# Design review of a minibinder against ribosomal protein uL29

The target was the bacterial large ribosomal subunit protein uL29.

Target sequence: MAKKAQDYRQLDDARLDHEINEAYRALFTLRFQHASRQLENYRALREARRTIARLRTIKRERQLAALAEQEKAHG

Starting binder sequence: DDDDEDEELKKYLEDPENFKKFAEELIEQAEKFGEEKGNEDMANAIKENIKEALKAIEEGEESLEGLAELLVEIYKYLKRLINQ

A model of the two together, with the target as the first chain:
């Protein structure tokens, strides 16, 4: 279900990179909390990994689209 | 002064080879911490975070600037744990 706050495809490249960094930060913090037995909701770890995967997919799609345009101009 | 050192370290780490070298050294420090303090769970968490950041850099998939900032934060956290 797409929410406006989670519509990552609307982000420009700089904001997308920022969101990726923040998603890694969230995952790293959750991992520390788990190791110190302070994490009650283990679903949060899975959701953090899914967020990273979604953001990276969008970034990879943009990189591939940019490469395809470059190859057309070059070729 | 501490903020200045963090910025200098971050800039140093914004080079992939420096990042890799520092990350590998930090993993060894985390491993030693876990052995010496008897805190393997935290040592493993620190190592996993560093390895994931290093893998993202080595595969060229993520922003080096952002991950360098995260590596500085991991370093500072480990130093605090060591100095407890």
């Amino acid at each position: 279900m797409a929410k406006k706050a989670q519509d990552y495809r609307q982000l420009d490249d700089a904001r997308l990179d920022h969101e990726i960094n923040e998603a890694y930060r969230a995952l790293f913090t959750l991992r520390f909390q788990h190791a110190s037995r302070q994490l009650e909701n283990y679903r949060a770890l899975r959701e953090a990994r899914r967020t990273i995967a979604r953001l990276r997919t969008i970034k990879r799609e943009r990189q591939l689209a940019a490469l395809a345009e470059q190859e057309k101009a070059h070729g | 002064d501490d903020d200045d050192e963090d910025e200098e370290l971050k800039k140093y780490l914004e080079d992939p080879e420096n990042f890799k070298k520092f990350a590998e050294e930090l993993i060894e420090q985390a491993e030693k911490f876990g052995e010496e303090k008897g805190n393997e769970d935290m040592a493993n968490a620190i190592k996993e975070n560093i390895k994931e950041a290093l893998k993202a850099i080595e595969e060229g998939e993520e922003s080096l600037e952002g991950l360098a900032e995260l590596l500085v934060e991991i370093y500072k956290y480990l130093k605090r744990l060591i100095n407890q």

All structures and binding outcomes here were computed predictions, and none was measured experimentally.

## The aromatic patch

Round 1 applied I46D+E48Y+I74E to the starting design, the first parent, and predicted affinity was far lower. Binder I46 and I74 had rested against target F32 and F28, respectively, and binder E48 against target R31. The variant could not be placed reliably. Burying carboxylates beside aromatic rings is costly, which suggests a cause, although E48Y may also have contributed.

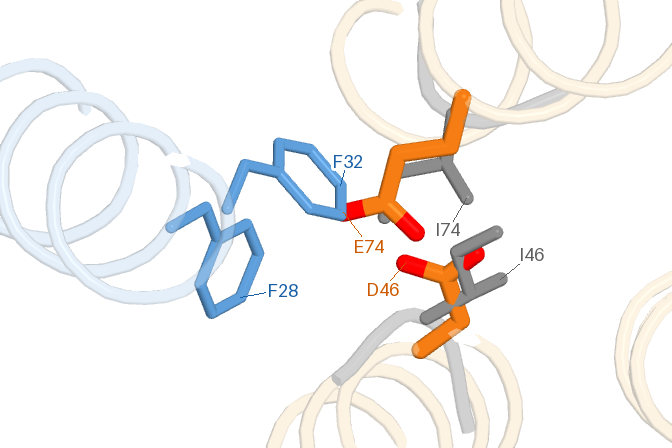
I74E and I46D overlaid on the parent's pose near target F28 and F32, with old side chains gray, new ones orange and target residues blue. Dashes in these pictures mark polar contacts in a single prediction; the description keeps to bonds found in a majority of the models.

Round 2, D2E+E69S+Y77Q, ranked about level with the parent and was not kept. Binder position 2 had no lasting contact either way. S69 gave up a salt bridge to target R25, while Q77 still met target F32 as the tyrosine had, and binder N49 lost contact with that ring. Neither the bridge nor the tyrosine appeared essential.

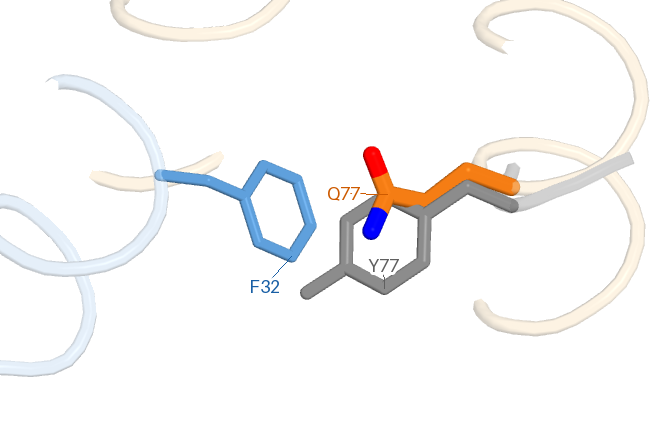
Y77Q beside target F32.

In round 3, M42I+A56L+Y77Q was predicted to strengthen binding and became the parent. Binder I42 kept methionine's contacts with target F32 and A35 and added S36. L56 settled against target Y24, which alanine had only grazed. Target F32 retained binder Q77 and gained L81 but lost N49, and binder E62 left target Y24. Better hydrophobic coverage plausibly explained the gain, though no substitution was isolated.

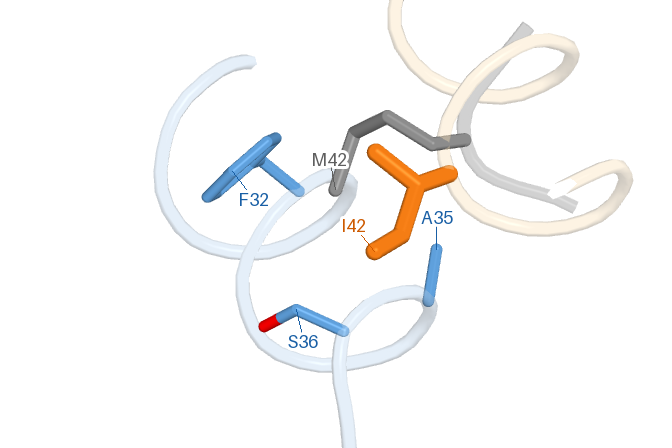
M42I with target F32, A35 and S36.

## The polar face of binder helix 3

Round 4 introduced E48R+E52P+E59G, which ranked far lower and was dropped. In the parent, binder E48 and E52 formed salt bridges with target R31, and E59 with target R56. No dependable complex emerged. Likely liabilities included a positive charge facing R31, the lost acids, and proline and glycine destabilizing helix 3.

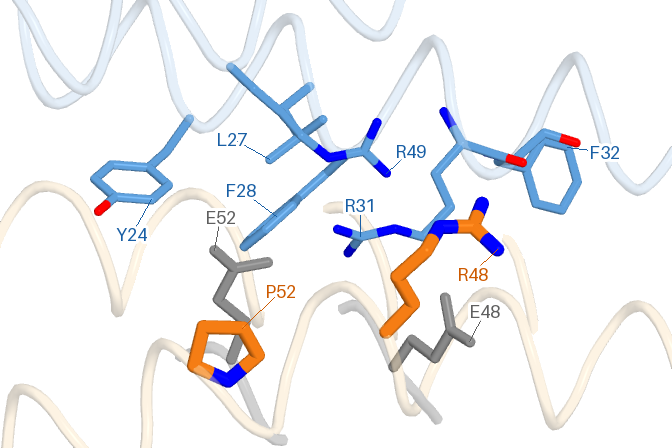
E52P and E48R overlaid on the parent's pose, with target residues including Y24, F28 and R31.

Round 5's N49V+E59Q+I74M was expected to be a much weaker binder, so the parent stayed. Binder N49 had hydrogen-bonded to target R31 and the backbone of F28, bonds that a valine side chain cannot make. Q59 removed the charge facing target R56, and M74 changed the shape offered to F28. With the variant's placement uncertain, any of these could have been responsible.

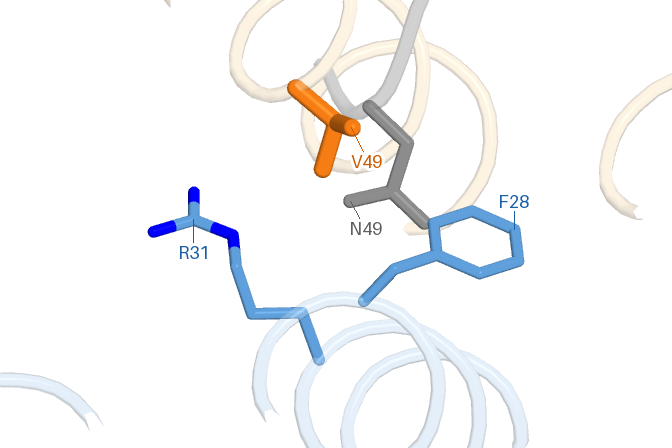
N49V beside target F28 and R31.

## Binder helices 3 and 4 around target F28 and F32

Round 6 tested E73M alone, which left predicted affinity about unchanged and was not adopted. The binder traded a salt bridge to target R25 for methionine packing against R25 and F28. Elsewhere, binder L70 reached target Y24 while I42 lost target F32. The gains and losses seemed to cancel.

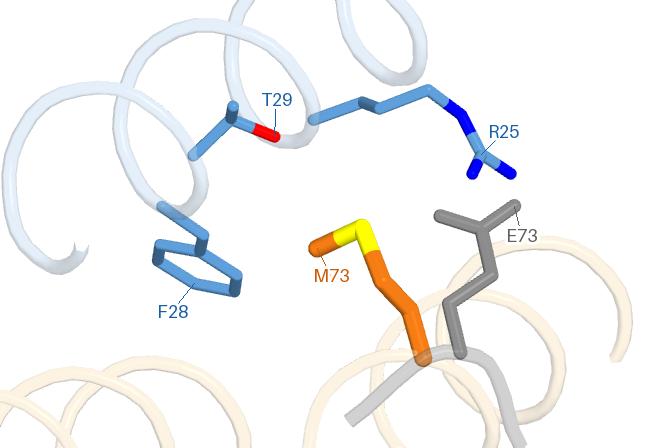
E73M with target R25, F28 and T29.

With I46M+E52N+Q77D, round 7 was predicted to bind far more weakly and was discarded. Binder I46 and Q77 had both touched target F32, while E52 had lain against target Y24 and F28 and paired with R31. The new binding geometry was unresolved. The shorter, neutral asparagine probably could not fill both roles of E52, and aspartate may have suited F32 poorly.

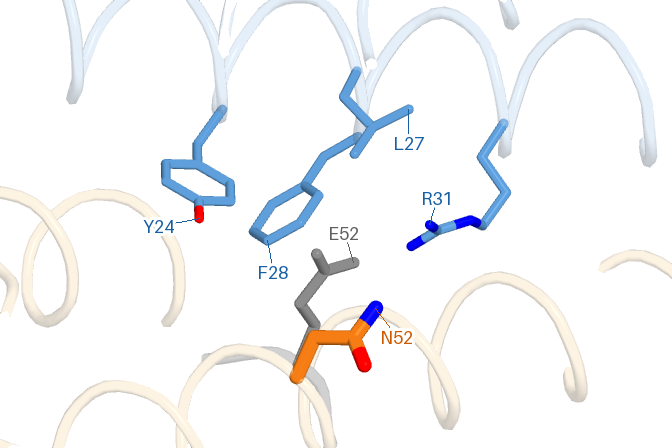
E52N overlaid on the parent's pose near target Y24, L27, F28 and R31.

R80E, in round 8, made no appreciable difference to predicted binding and was not retained. Neither residue at this helix 4 position engaged the target consistently, which probably explained why reversing the charge mattered so little.

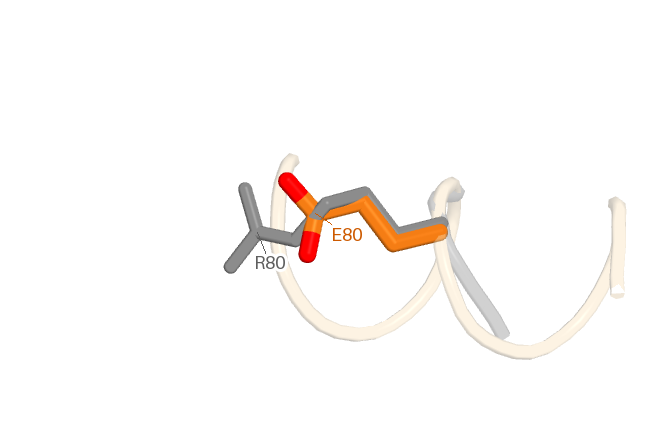
R80E, with no target residue near enough to draw.

Round 9 combined E5D+I42L+Q77R and ranked alongside the parent without replacing it. Binder position 5 stayed out of the interface. L42 held target F32 but lost A35 and S36, and R77 also lay against F32. Tyrosine, glutamine and arginine had now all made that contact, suggesting a permissive position.

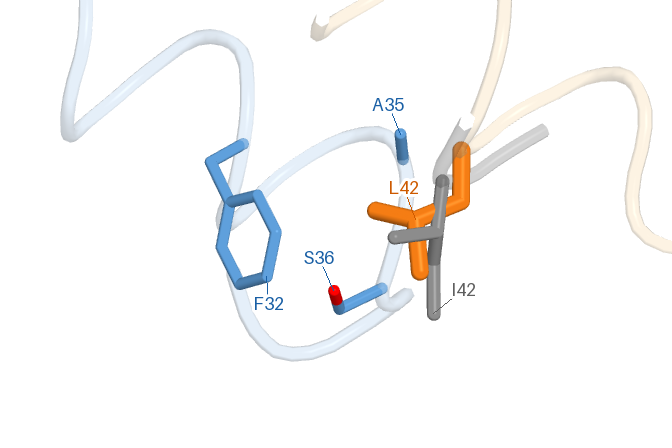
I42L near target F32, A35 and S36.

In round 10, N49D+G66R+Q77R was predicted to weaken binding greatly and was rejected. The variant had no trustworthy pose. Aspartate lacks the amide donor with which binder N49 presumably bonded to the backbone of target F28, and R66 added bulk where the glycine backbone had bonded to target N21. These were likelier causes than Q77R, which round 9 had tolerated.

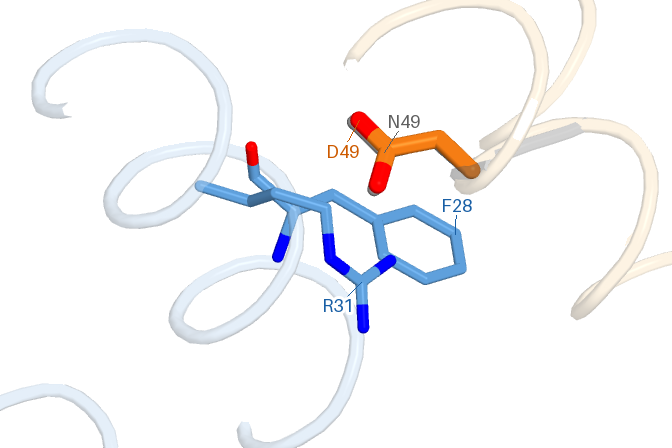
N49D overlaid on the parent's pose beside target F28 and R31.

Round 11 made the single substitution E52Y, and predicted affinity fell far below that of the parent, which remained. Glutamate had offered its carbon chain to target Y24 and F28 and its charge to R31. Tyrosine could not form that salt bridge and may have crowded the rings, although no reliable complex was available to show this.

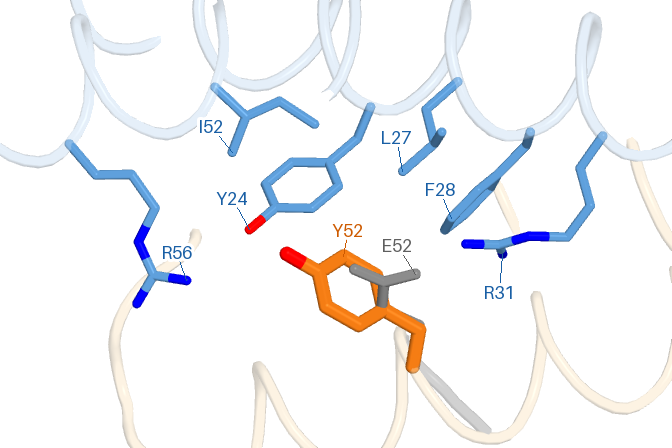
E52Y overlaid on the parent's pose, with target residues including Y24, F28 and R31.

## The binder loop and its flanking helices

Round 12, N49S+L56V+E61L, ranked far lower and was set aside. Binder S49 still bonded to target R31 but lost the hydrogen bond to the F28 backbone. V56 stayed on target Y24, and L61 exchanged a backbone bond to target K59 for contact with R56. Binder D41 gained target A35, but I46 lost target F32 and E52 lost target Y24 and F28. Together, the substitutions appeared to loosen helix 3 from the aromatic patch.

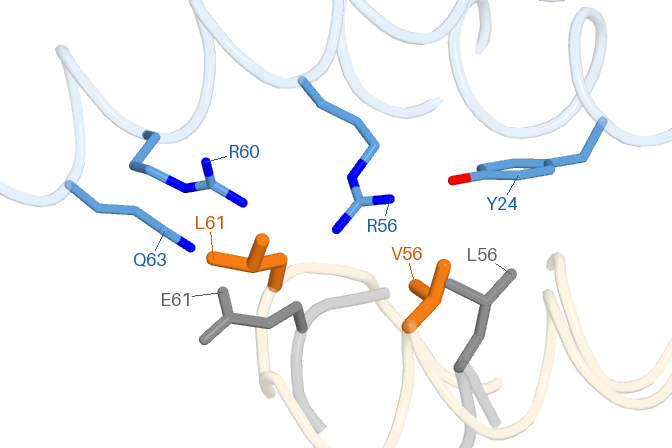
E61L and L56V with target Y24, R56, R60 and Q63.

For round 13, I42L+E61G+G66Q gave a much lower predicted affinity and was not carried forward. Binder L42 lost target S36, G61 kept the backbone bond to target K59, and Q66 touched and hydrogen-bonded to target N21. These modest contact changes did not explain so large a drop.

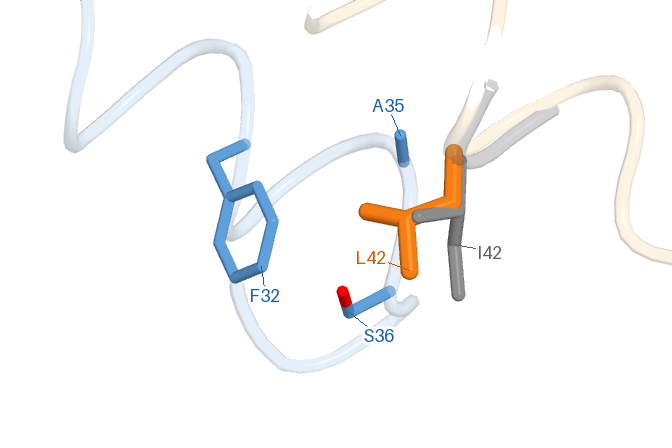
I42L alongside target F32, A35 and S36.

Round 14 tried S63P, which was predicted to bind more tightly and became the new parent. The binder's loop serine had made no persistent contact, whereas proline sat against target D17. Proline also restricts the backbone, so it may have steadied the loop leading into helix 4.

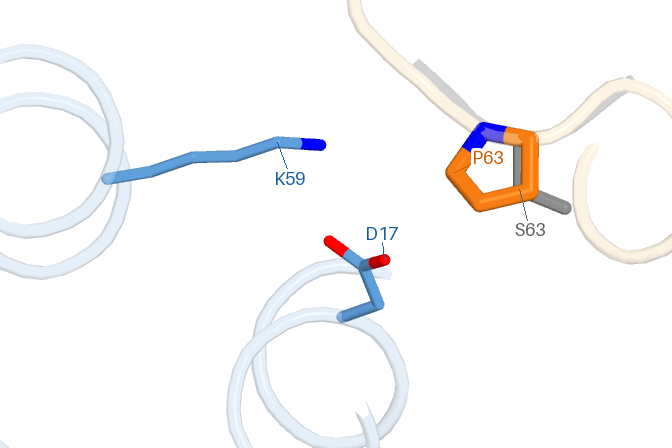
S63P near target D17 and K59.

Round 15 revisited G66Q alone, giving a variant that was expected to be a weaker binder and was not kept. Binder Q66 preserved the backbone hydrogen bond to target N21 and added packing against D17 and N21. The extra contact did not account for the loss; perhaps glycine let helix 4 approach with less strain.

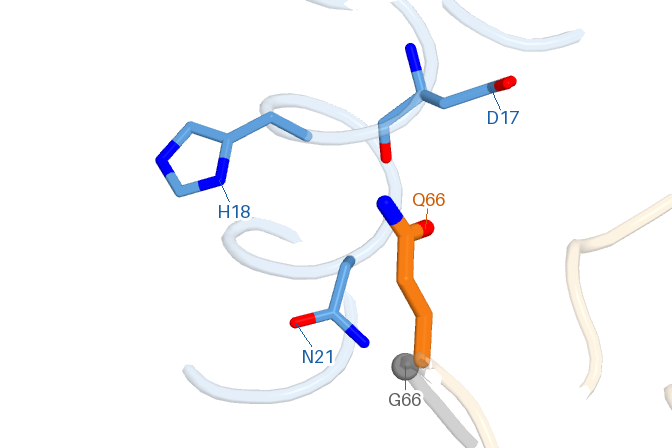
G66Q with target D17, H18 and N21.

A45Y+L70I+E73W, in round 16, was predicted to bind much more weakly, leaving the parent in place. Binder A45 had sat against target R31, L70 against target R25 and F28, and E73 had paired with R25. The variant found no convincing placement. The large rings may have overfilled the interface, or the branching of isoleucine may have spoiled the fit.

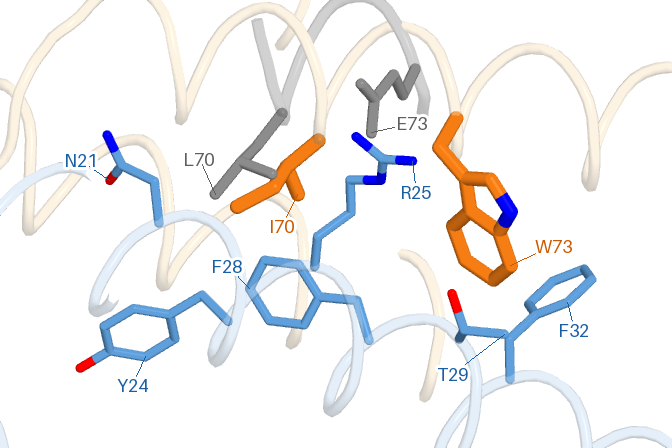
L70I and E73W among target residues including Y24, R25 and F28.

Round 17 brought I46N+E61H+E62F, which ranked far below the parent and was dropped. Binder N46 scarcely reached target F32. H61 kept the backbone bond to target K59 and gained packing and a hydrogen bond with Q63. F62 touched target I20, R56 and K59, removing a like-charge approach to D17 but forfeiting the salt bridges to R56 and K59. The lost bridges and F32 packing probably outweighed the gains.

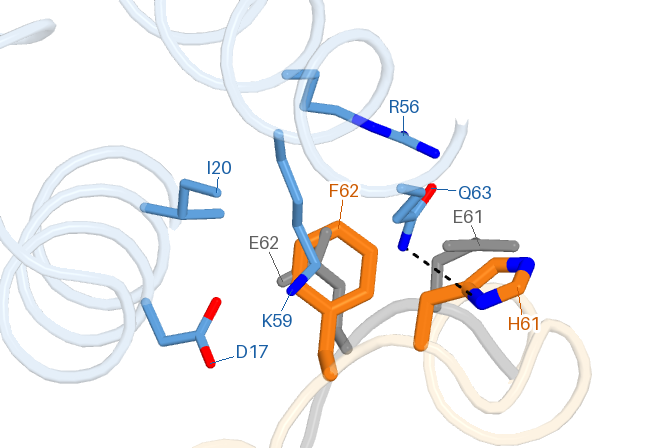
E62F and E61H with target D17, I20, R56, K59 and Q63.

## The whole interface

The best design was the round 14 variant, M42I+A56L+S63P+Y77Q relative to the start. It ranked far higher than the starting design, and its interface was modelled with confidence.

Final binder sequence: DDDDEDEELKKYLEDPENFKKFAEELIEQAEKFGEEKGNEDIANAIKENIKEALKLIEEGEEPLEGLAELLVEIYKQLKRLINQ

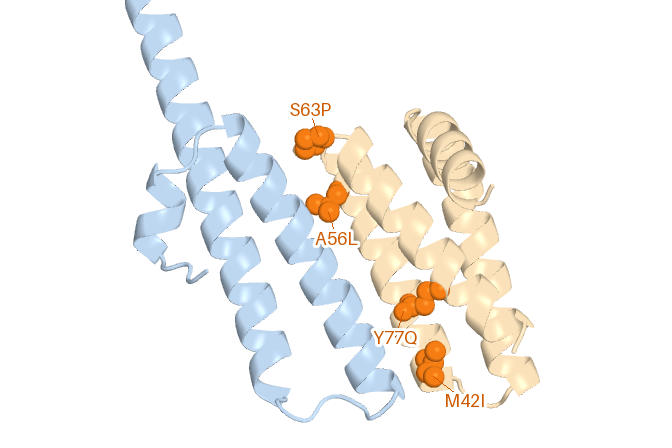
The final complex, with the target pale blue, the binder pale orange and side chains that differ from the start as orange spheres.

The predictions favored aliphatic side chains over the target's aromatic patch: binder I42, I46 and L81 on F32, L70 and I74 on F28, and L56 on Y24. Among these they favored particular polar residues, glutamate at binder 52 for target R31 and asparagine at 49 for the F28 backbone. Around the loop, they favored proline at binder 63, glycine at 66, and acids at 59 and 62 facing the target's basic R56 and K59. Single substitutions supported the choices at 52, 63 and 66; the rest were inferred from contacts and combined substitutions.

Binder positions 69, 73, 77 and 80 accepted some change with little predicted effect. The predictions argued against acidic or short polar residues at 46 and 74, helix breakers within helix 3, added bulk at 66 and possibly 45, and giving up N49 or E52.